The surface covered by this nanobody is a patch of strands and loops, where exposed hydrophobic side chains lie among lysines and arginines. It belongs to an endonuclease/exonuclease/phosphatase domain-containing protein from the spider Araneus ventricosus.

Target sequence: MALKIVSWNCHGLQTQKEDIESIINKFQPICLGLQETYLKPHLSAKFKNYITQRNDFQHGSRASGGVACLTSWQMPSKPILLNTQLQADAIQIQLGSRITVCYLYLPPRDHIEQRHLDELIRQLPSPFFLQGDLNGHNSLG

Starting nanobody: QVQLVESGGALVQPGGSLRLSCAASGFTISDAISRWYRQAPGKEREWVAGMGEDGDEKSYEDSVKGRFTISRDDARNTVYLQMNSLKPEDTAVYYCNVADEDDYWGQGTQVTVSS

Predicted starting complex, target first:
């Protein structure tokens, strides 16, 4: 059985909810990372049979960027608490062995310092991989 | 205020049965995924069973399949774990978890399987 780990920059979770549900229905992913969610704190990000972990970002009173990680009810998973200013979510999943998936959004105009990436990576249990929308930023080991 | 209170943990002989209960307040369990985890002494917490929001879809860790059954009673807002044919390796603290956008945990109930 192939296990699917999917990433999608949705450009607005609320406006793209039907498309996100279509991705869920088609792929039945174990884990789905969303970037540019643009969620304000009071807005819902509920998807049936998925657990949503979200990290919302604001610029003033407006939503700005944002990430979410949807994990399937069917598989054991453990959220990883991150201490970072980067737009990231991480989850540890059990696929025969433990694997950490980190979803990362790097906005195209931001300058990203290597030390911030190093600090994020240090928080991820091994083995891990990074996924998401990096917008051409150099980087990650 | 959301609370999850587990009960039903006990000392039981191998081959015995127990039913664990997880009563929820401040939260409607039919709106969420329900799960049971366990943690044996000196080990990490591990997933045991899960149930989708509709209550019909269920999944189990391989070592408990056919012995354990997750269920819920929506009218009592309670999740259950029926544990049959208990073995010493089932000894652990059992935790109830309910989640959708928020992740809620009970404090656990001790199950000890020993002759």
């Amino acid at each position: 059985m192939a296990l699917k780990i999917v990433s999608w920059n949705c450009h607005g979770l609320q406006t793209q909810k039907e498309d996100i549900e279509s991705i869920i229905n088609k792929f039945q992913p174990i884990c789905l990372g969303l970037q540019e969610t643009y969620l304000k704190p009071h807005l819902s990000a509920k998807f049936k049979n998925y657990i949503t972990q979200r990290n919302d970002f604001q610029h003033g009173s407006r939503a700005s960027g944002g990430v979410a990680c949807l994990t399937s009810w069917q598989m054991p998973s453990k959220p990883i608490l991150l201490n970072t200013q980067l737009q990231a979510d991480a989850i540890q999943i059990q696929l025969g062995s433990r694997i950490t998936v980190c979803y990362l959004y790097l906005p195209p105009r931001d300058h990203i310092e290597q030390r911030h990436l190093d600090e994020l990576i240090r928080q991820l249990p091994s083995p891990f991989f990074l996924q998401g929308d990096l917008n051409g930023h150099n980087s990650l080991g | 205020q959301v609370q999850l209170v587990e009960s039903g943990g006990a000392l039981v002989q191998p081959g015995g049965s127990l039913r664990l209960s997880c009563a929820a307040s401040g939260f409607t369990i039919s709106d969420a995924i329900s799960r049971w985890y366990r943690q044996a002494p000196g080990k990490e917490r591990e997933w045991v069973a899960g149930m989708g929001e509709d209550g019909d879809e269920k999944s189990y860790e391989d070592s408990v399949k056919g012995r354990f059954t997750i269920s819920r009673d929506d009218a009592r807002n309670t999740v259950y774990l029926q544990m049959n044919s208990l073995k010493p390796e089932d000894t652990a603290v059992y935790y109830c978890n309910v989640a959708d956008e928020d992740d809620y945990w009970g404090q656990g109930t001790q199950v000890t399987v020993s002759s």

Numbering is sequential along each chain and follows no antibody scheme. All structures are predicted, and every effect comes from comparing computed interfaces rather than from measurement.

At the outset, the binder's Ile33 rests against target Ile51 and Trp73, and its framework Trp47 against Pro76. The binder's Glu44, Asp54 and Glu101 form salt bridges with target Arg98, Lys48 and Arg54, respectively. Each mutant is made from the current lead, initially this design, and compared with it.

## Mutant 1: positions 57 and 101

With Glu57 to Tyr in CDR2 and Glu101 to Asn in CDR3, predicted binding is weaker. Glu57 lies against target Trp73, while Glu101 pairs with Arg54 and hydrogen-bonds to Ser44 and the Ala45 backbone. The mutant cannot be placed reliably. Losing the charge pair may matter, but neither substitution is isolated.

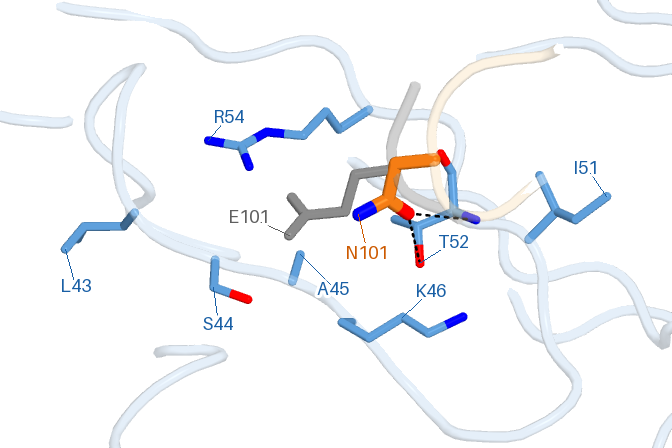
Glu101 to Asn, with the old side chain gray, the new one orange, and target residues including Ser44, Ala45 and Arg54 blue. Dashes in these pictures mark polar contacts in a single prediction; the text goes by what most predictions agree on, which may be fewer bonds.

## Mutant 2: position 52

Gly52 to Val in CDR2 is computed to be unfavorable. The glycine only grazes target Asn49 and Trp73, and the valine's contacts are uncertain. A side chain that branches so near the backbone may fit poorly here.

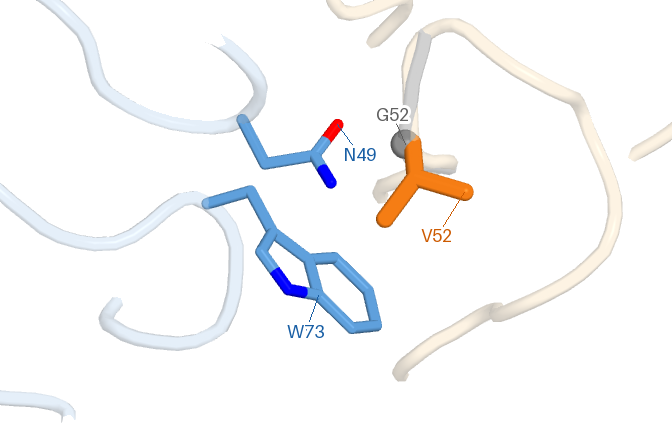
Gly52 to Val beside target Asn49 and Trp73.

## Mutant 3: positions 51 and 53

Met51 to Phe with Glu53 to Asp, both in CDR2, gives a predicted loss. Met51 brushes target Trp73, while Glu53 lies along Lys48 and hydrogen-bonds with Asn49. No dependable complex emerges to show whether the added ring or the shortened acid is responsible.

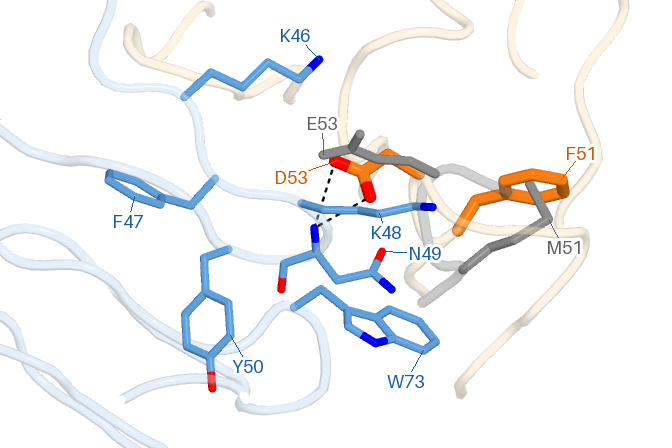
Met51 to Phe and Glu53 to Asp, with target Lys48, Asn49 and Trp73.

## Mutant 4: position 58

Lys58 to His in CDR2 gives a predicted gain, and this mutant becomes the current lead. Both side chains make only glancing contact with target Trp73, so the contacts do not explain the result. Shedding positive charge near a basic surface may help.

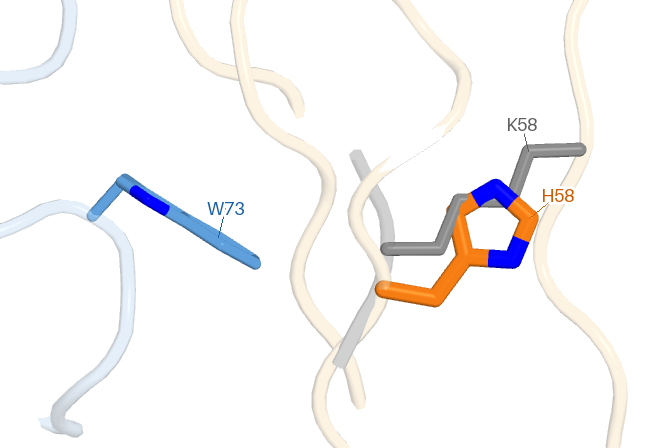
Lys58 to His near target Trp73.

## Mutant 5: positions 54 and 57

Asp54 to Gln and Glu57 to Asp in CDR2 together make predicted binding much weaker. Glutamine cannot keep the salt bridge to target Lys48, and aspartate has less reach toward Trp73. Either could contribute, but the mutant's placement is unresolved.

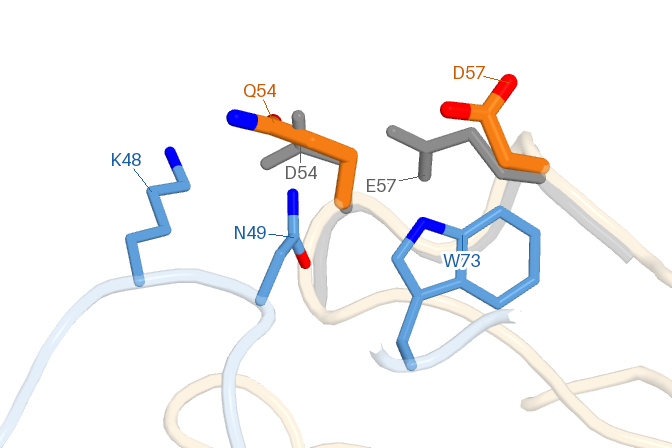
Asp54 to Gln and Glu57 to Asp, with target Lys48, Asn49 and Trp73.

## Mutant 6: position 53

Glu53 to Asp alone is computed to be strongly unfavorable. In the current lead, Glu53 forms a salt bridge with target Lys46 besides contacting Lys48 and Asn49. The mutant has no well-defined binding mode, suggesting that this version of CDR2 accommodates the shorter acid poorly.

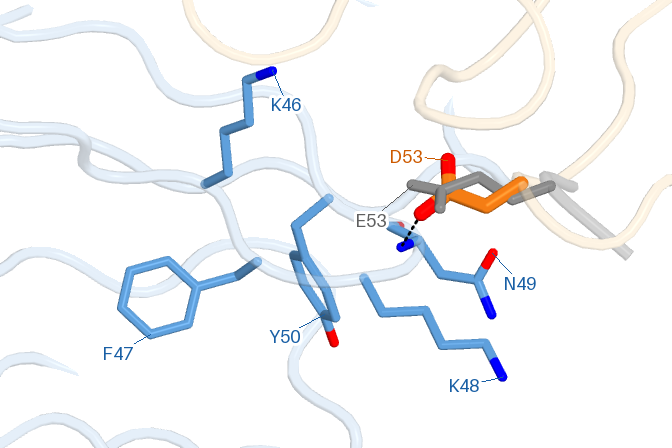
Glu53 to Asp among target Lys46, Lys48 and Asn49.

## Mutant 7: position 54

Asp54 to Asn leaves predicted binding about the same and is not kept. The salt bridge to target Lys48 becomes a hydrogen bond, so a neutral polar group of similar size appears sufficient.

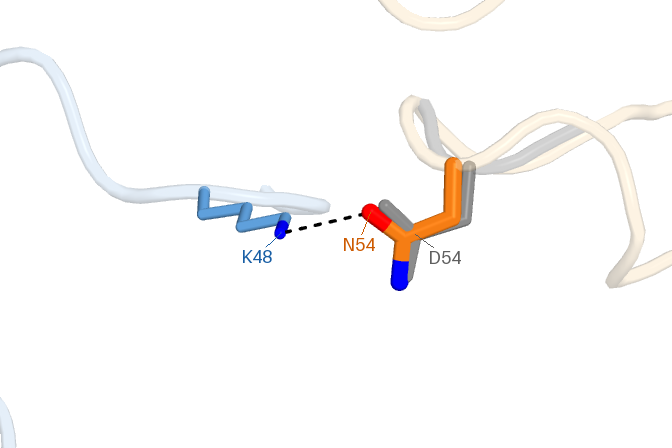
Asp54 to Asn beside target Lys48.

## Mutant 8: positions 58 and 101

The mutant combining His58 to Leu and Glu101 to Trp is expected to be a much weaker binder. His58 hardly meets target Trp73, whereas Glu101 engages Ser44, Ala45 and Arg54. A bulky ring at that polar site is the likelier cause, though the effects are not separated and the new geometry is uncertain.

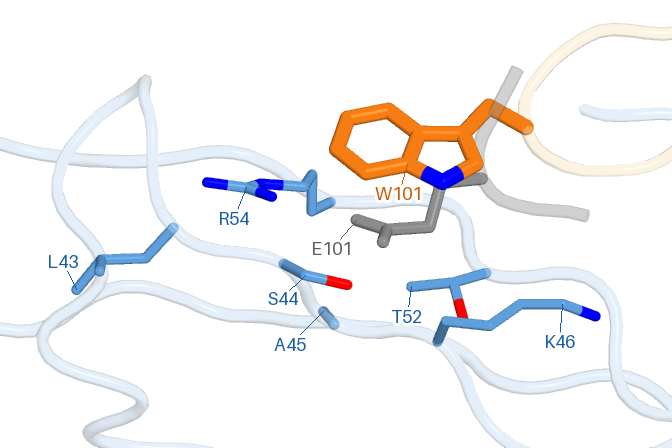
Glu101 to Trp, with target Ser44, Ala45 and Arg54.

## Mutant 9: position 101

Glu101 to Tyr by itself brings a large predicted loss. Tyrosine cannot reproduce the salt bridge to target Arg54, and no reliable arrangement replaces the old one. The site seems to suit a carboxylate, which can both pair with a charge and accept hydrogen bonds.

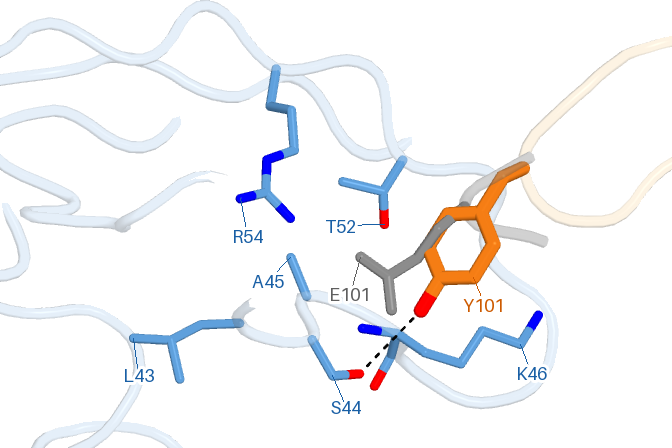
Glu101 to Tyr, with target Ser44, Ala45 and Arg54.

## Mutant 10: position 50

Predicted binding is far weaker with Gly50 to Tyr in CDR2. The glycine just reaches target Trp73, and the mutant cannot be positioned with confidence. There is probably too little room for an aromatic ring.

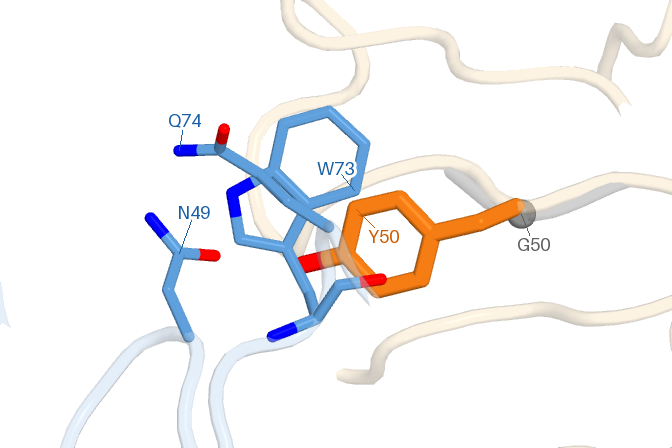
Gly50 to Tyr, laid onto the earlier design's pose, with target Asn49, Trp73 and Gln74.

## Mutant 11: position 52

Gly52 to Asn is computed to be favorable and joins His58 in the current lead. Where glycine skims target Asn49 and Trp73, asparagine settles against the tryptophan. Its flat amide, branching farther from the backbone, may fit where valine does not.

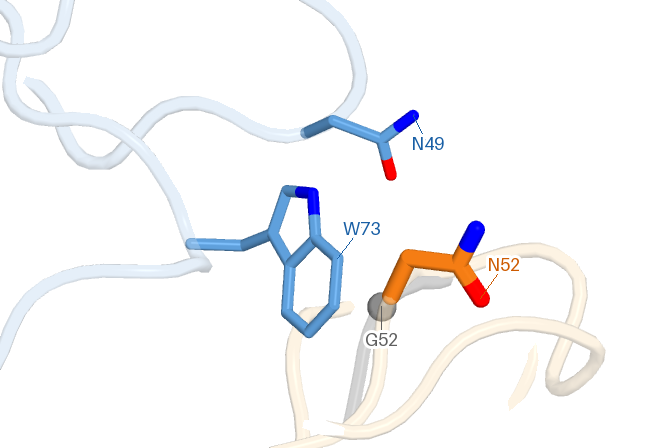
Gly52 to Asn beside target Asn49 and Trp73.

## Mutant 12: positions 52 and 100

Asn52 to Ser, together with Asp100 to Tyr in CDR3, produces a predicted loss. Serine still meets target Trp73 and tyrosine still meets Lys46, but the main-chain hydrogen bond from position 100 to target Thr52 disappears. Neighboring Glu101 also loses its hold on target Ala45 and Lys46. This suggests a disturbed CDR3, although the serine may contribute.

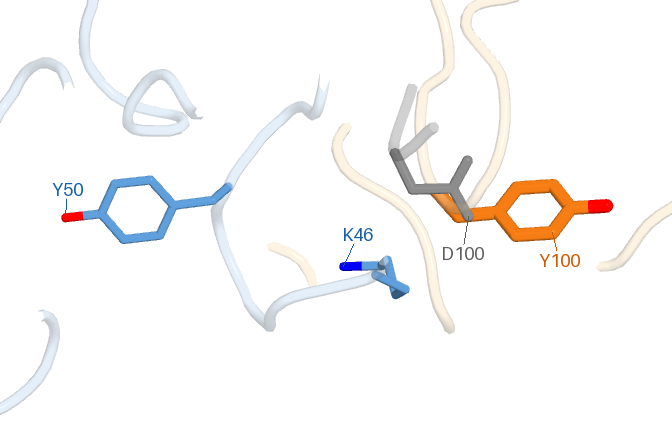
Asp100 to Tyr, with target Lys46 and Tyr50.

## Mutant 13: positions 53 and 99

Glu53 to Asp, with Ala99 to Val in CDR3, is computed to be roughly neutral, and neither is kept. Asp53 gives up the salt bridge to target Lys46 but retains the hydrogen bonds with Asn49. Valine, like alanine, contacts target Ile51. The contrast with mutant 6 suggests that Asp53 depends on its surroundings, perhaps on the adjacent Asn52.

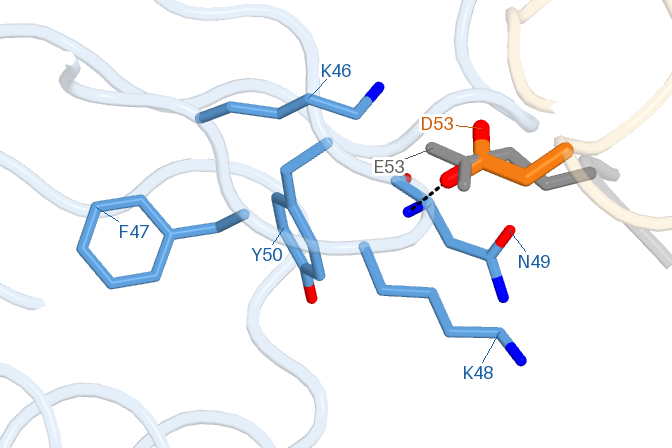
Glu53 to Asp near target Lys46, Lys48 and Asn49.

## Mutant 14: position 99

Ala99 to Val alone makes little difference to predicted binding, so alanine stays. Contact with target Ile51 persists. As in mutant 13, binder Asp100 loses target Lys46 and Thr52, and Glu101 loses its hydrogen bond to Ala45. The extra hydrophobic surface may offset these losses.

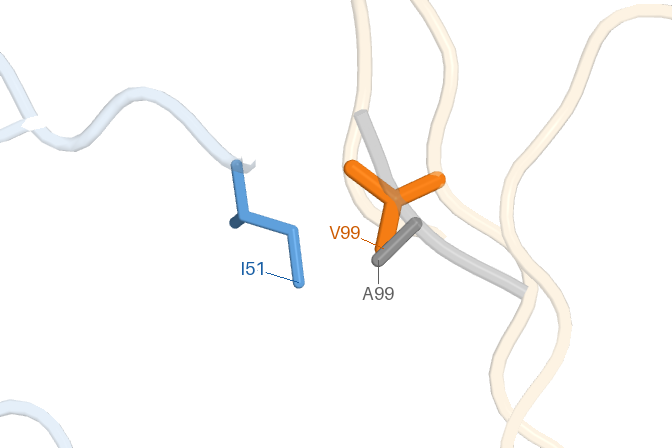
Ala99 to Val beside target Ile51.

## Mutant 15: positions 32 and 53

With Ala32 to Arg in CDR1 and Glu53 to Asp, predicted binding is stronger, and both enter the current lead. Ala32 has no steady contact, and arginine only skirts target Lys46. Position 53 switches its salt bridge from target Lys46 to Lys48 while staying bonded to Asn49. That pairing may help, but neither substitution can be credited alone.

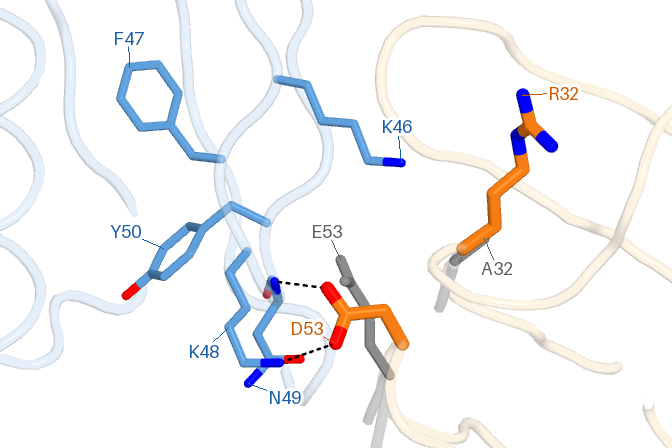
Ala32 to Arg and Glu53 to Asp, with target Lys46, Lys48 and Asn49.

## Mutant 16: positions 32 and 52

Arg32 to Leu with Asn52 to Tyr is expected to give a much weaker binder. Arg32 is marginal to the interface, whereas Asn52 sits against target Trp73. Crowding by tyrosine is plausible, but the new contacts are uncertain and leucine may also play a part.

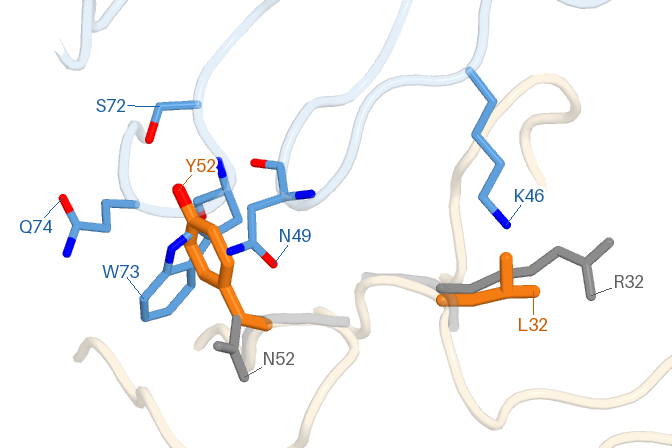
Arg32 to Leu and Asn52 to Tyr, laid onto the earlier design's pose, with target Lys46, Asn49 and Trp73.

## What the predictions favor

The best design is mutant 15, which carries Ala32 to Arg, Gly52 to Asn, Glu53 to Asp and Lys58 to His. Its interface is modelled with confidence, and its predicted binding is much stronger than that of the starting nanobody.

Final nanobody: QVQLVESGGALVQPGGSLRLSCAASGFTISDRISRWYRQAPGKEREWVAGMNDDGDEHSYEDSVKGRFTISRDDARNTVYLQMNSLKPEDTAVYYCNVADEDDYWGQGTQVTVSS

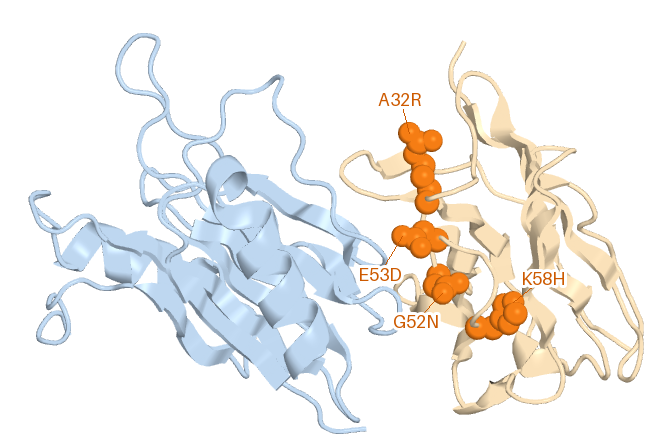
The final complex, with the target pale blue, the binder pale orange and the side chains that differ from the start as orange spheres.

The predictions favor acidic side chains opposite the target's basic ones. Binder Glu101 pairs with Arg54, Asp100 with Lys46, Asp53 and Asp54 with Lys48, and framework Glu44 with Lys78 and Arg98. Asparagine serves about as well at position 54. Aspartate at 53 is conditional: strongly unfavorable in the Gly52 background, but part of the best design alongside Asn52 and Arg32.

The hydrophobic patch is covered by binder Ile33, Asn52, Glu57 and Ser59 around target Trp73, by Ile33, Arg35 and a small nonpolar residue at 99 on Ile51, and by Trp47 on Pro76. Binder Tyr37 and Asp100 add hydrogen bonds to the target backbone at Ser77 and Thr52. Several of these positions are never varied, so their roles rest on modelled contacts alone.

In CDR2, the predictions prefer asparagine to glycine or valine at 52, and histidine to lysine at 58. They argue against replacing Gly50 or Glu101 with tyrosine, and against added aromatic bulk generally: every mutant that introduces Phe, Tyr or Trp, alone or with another substitution, shows a predicted loss.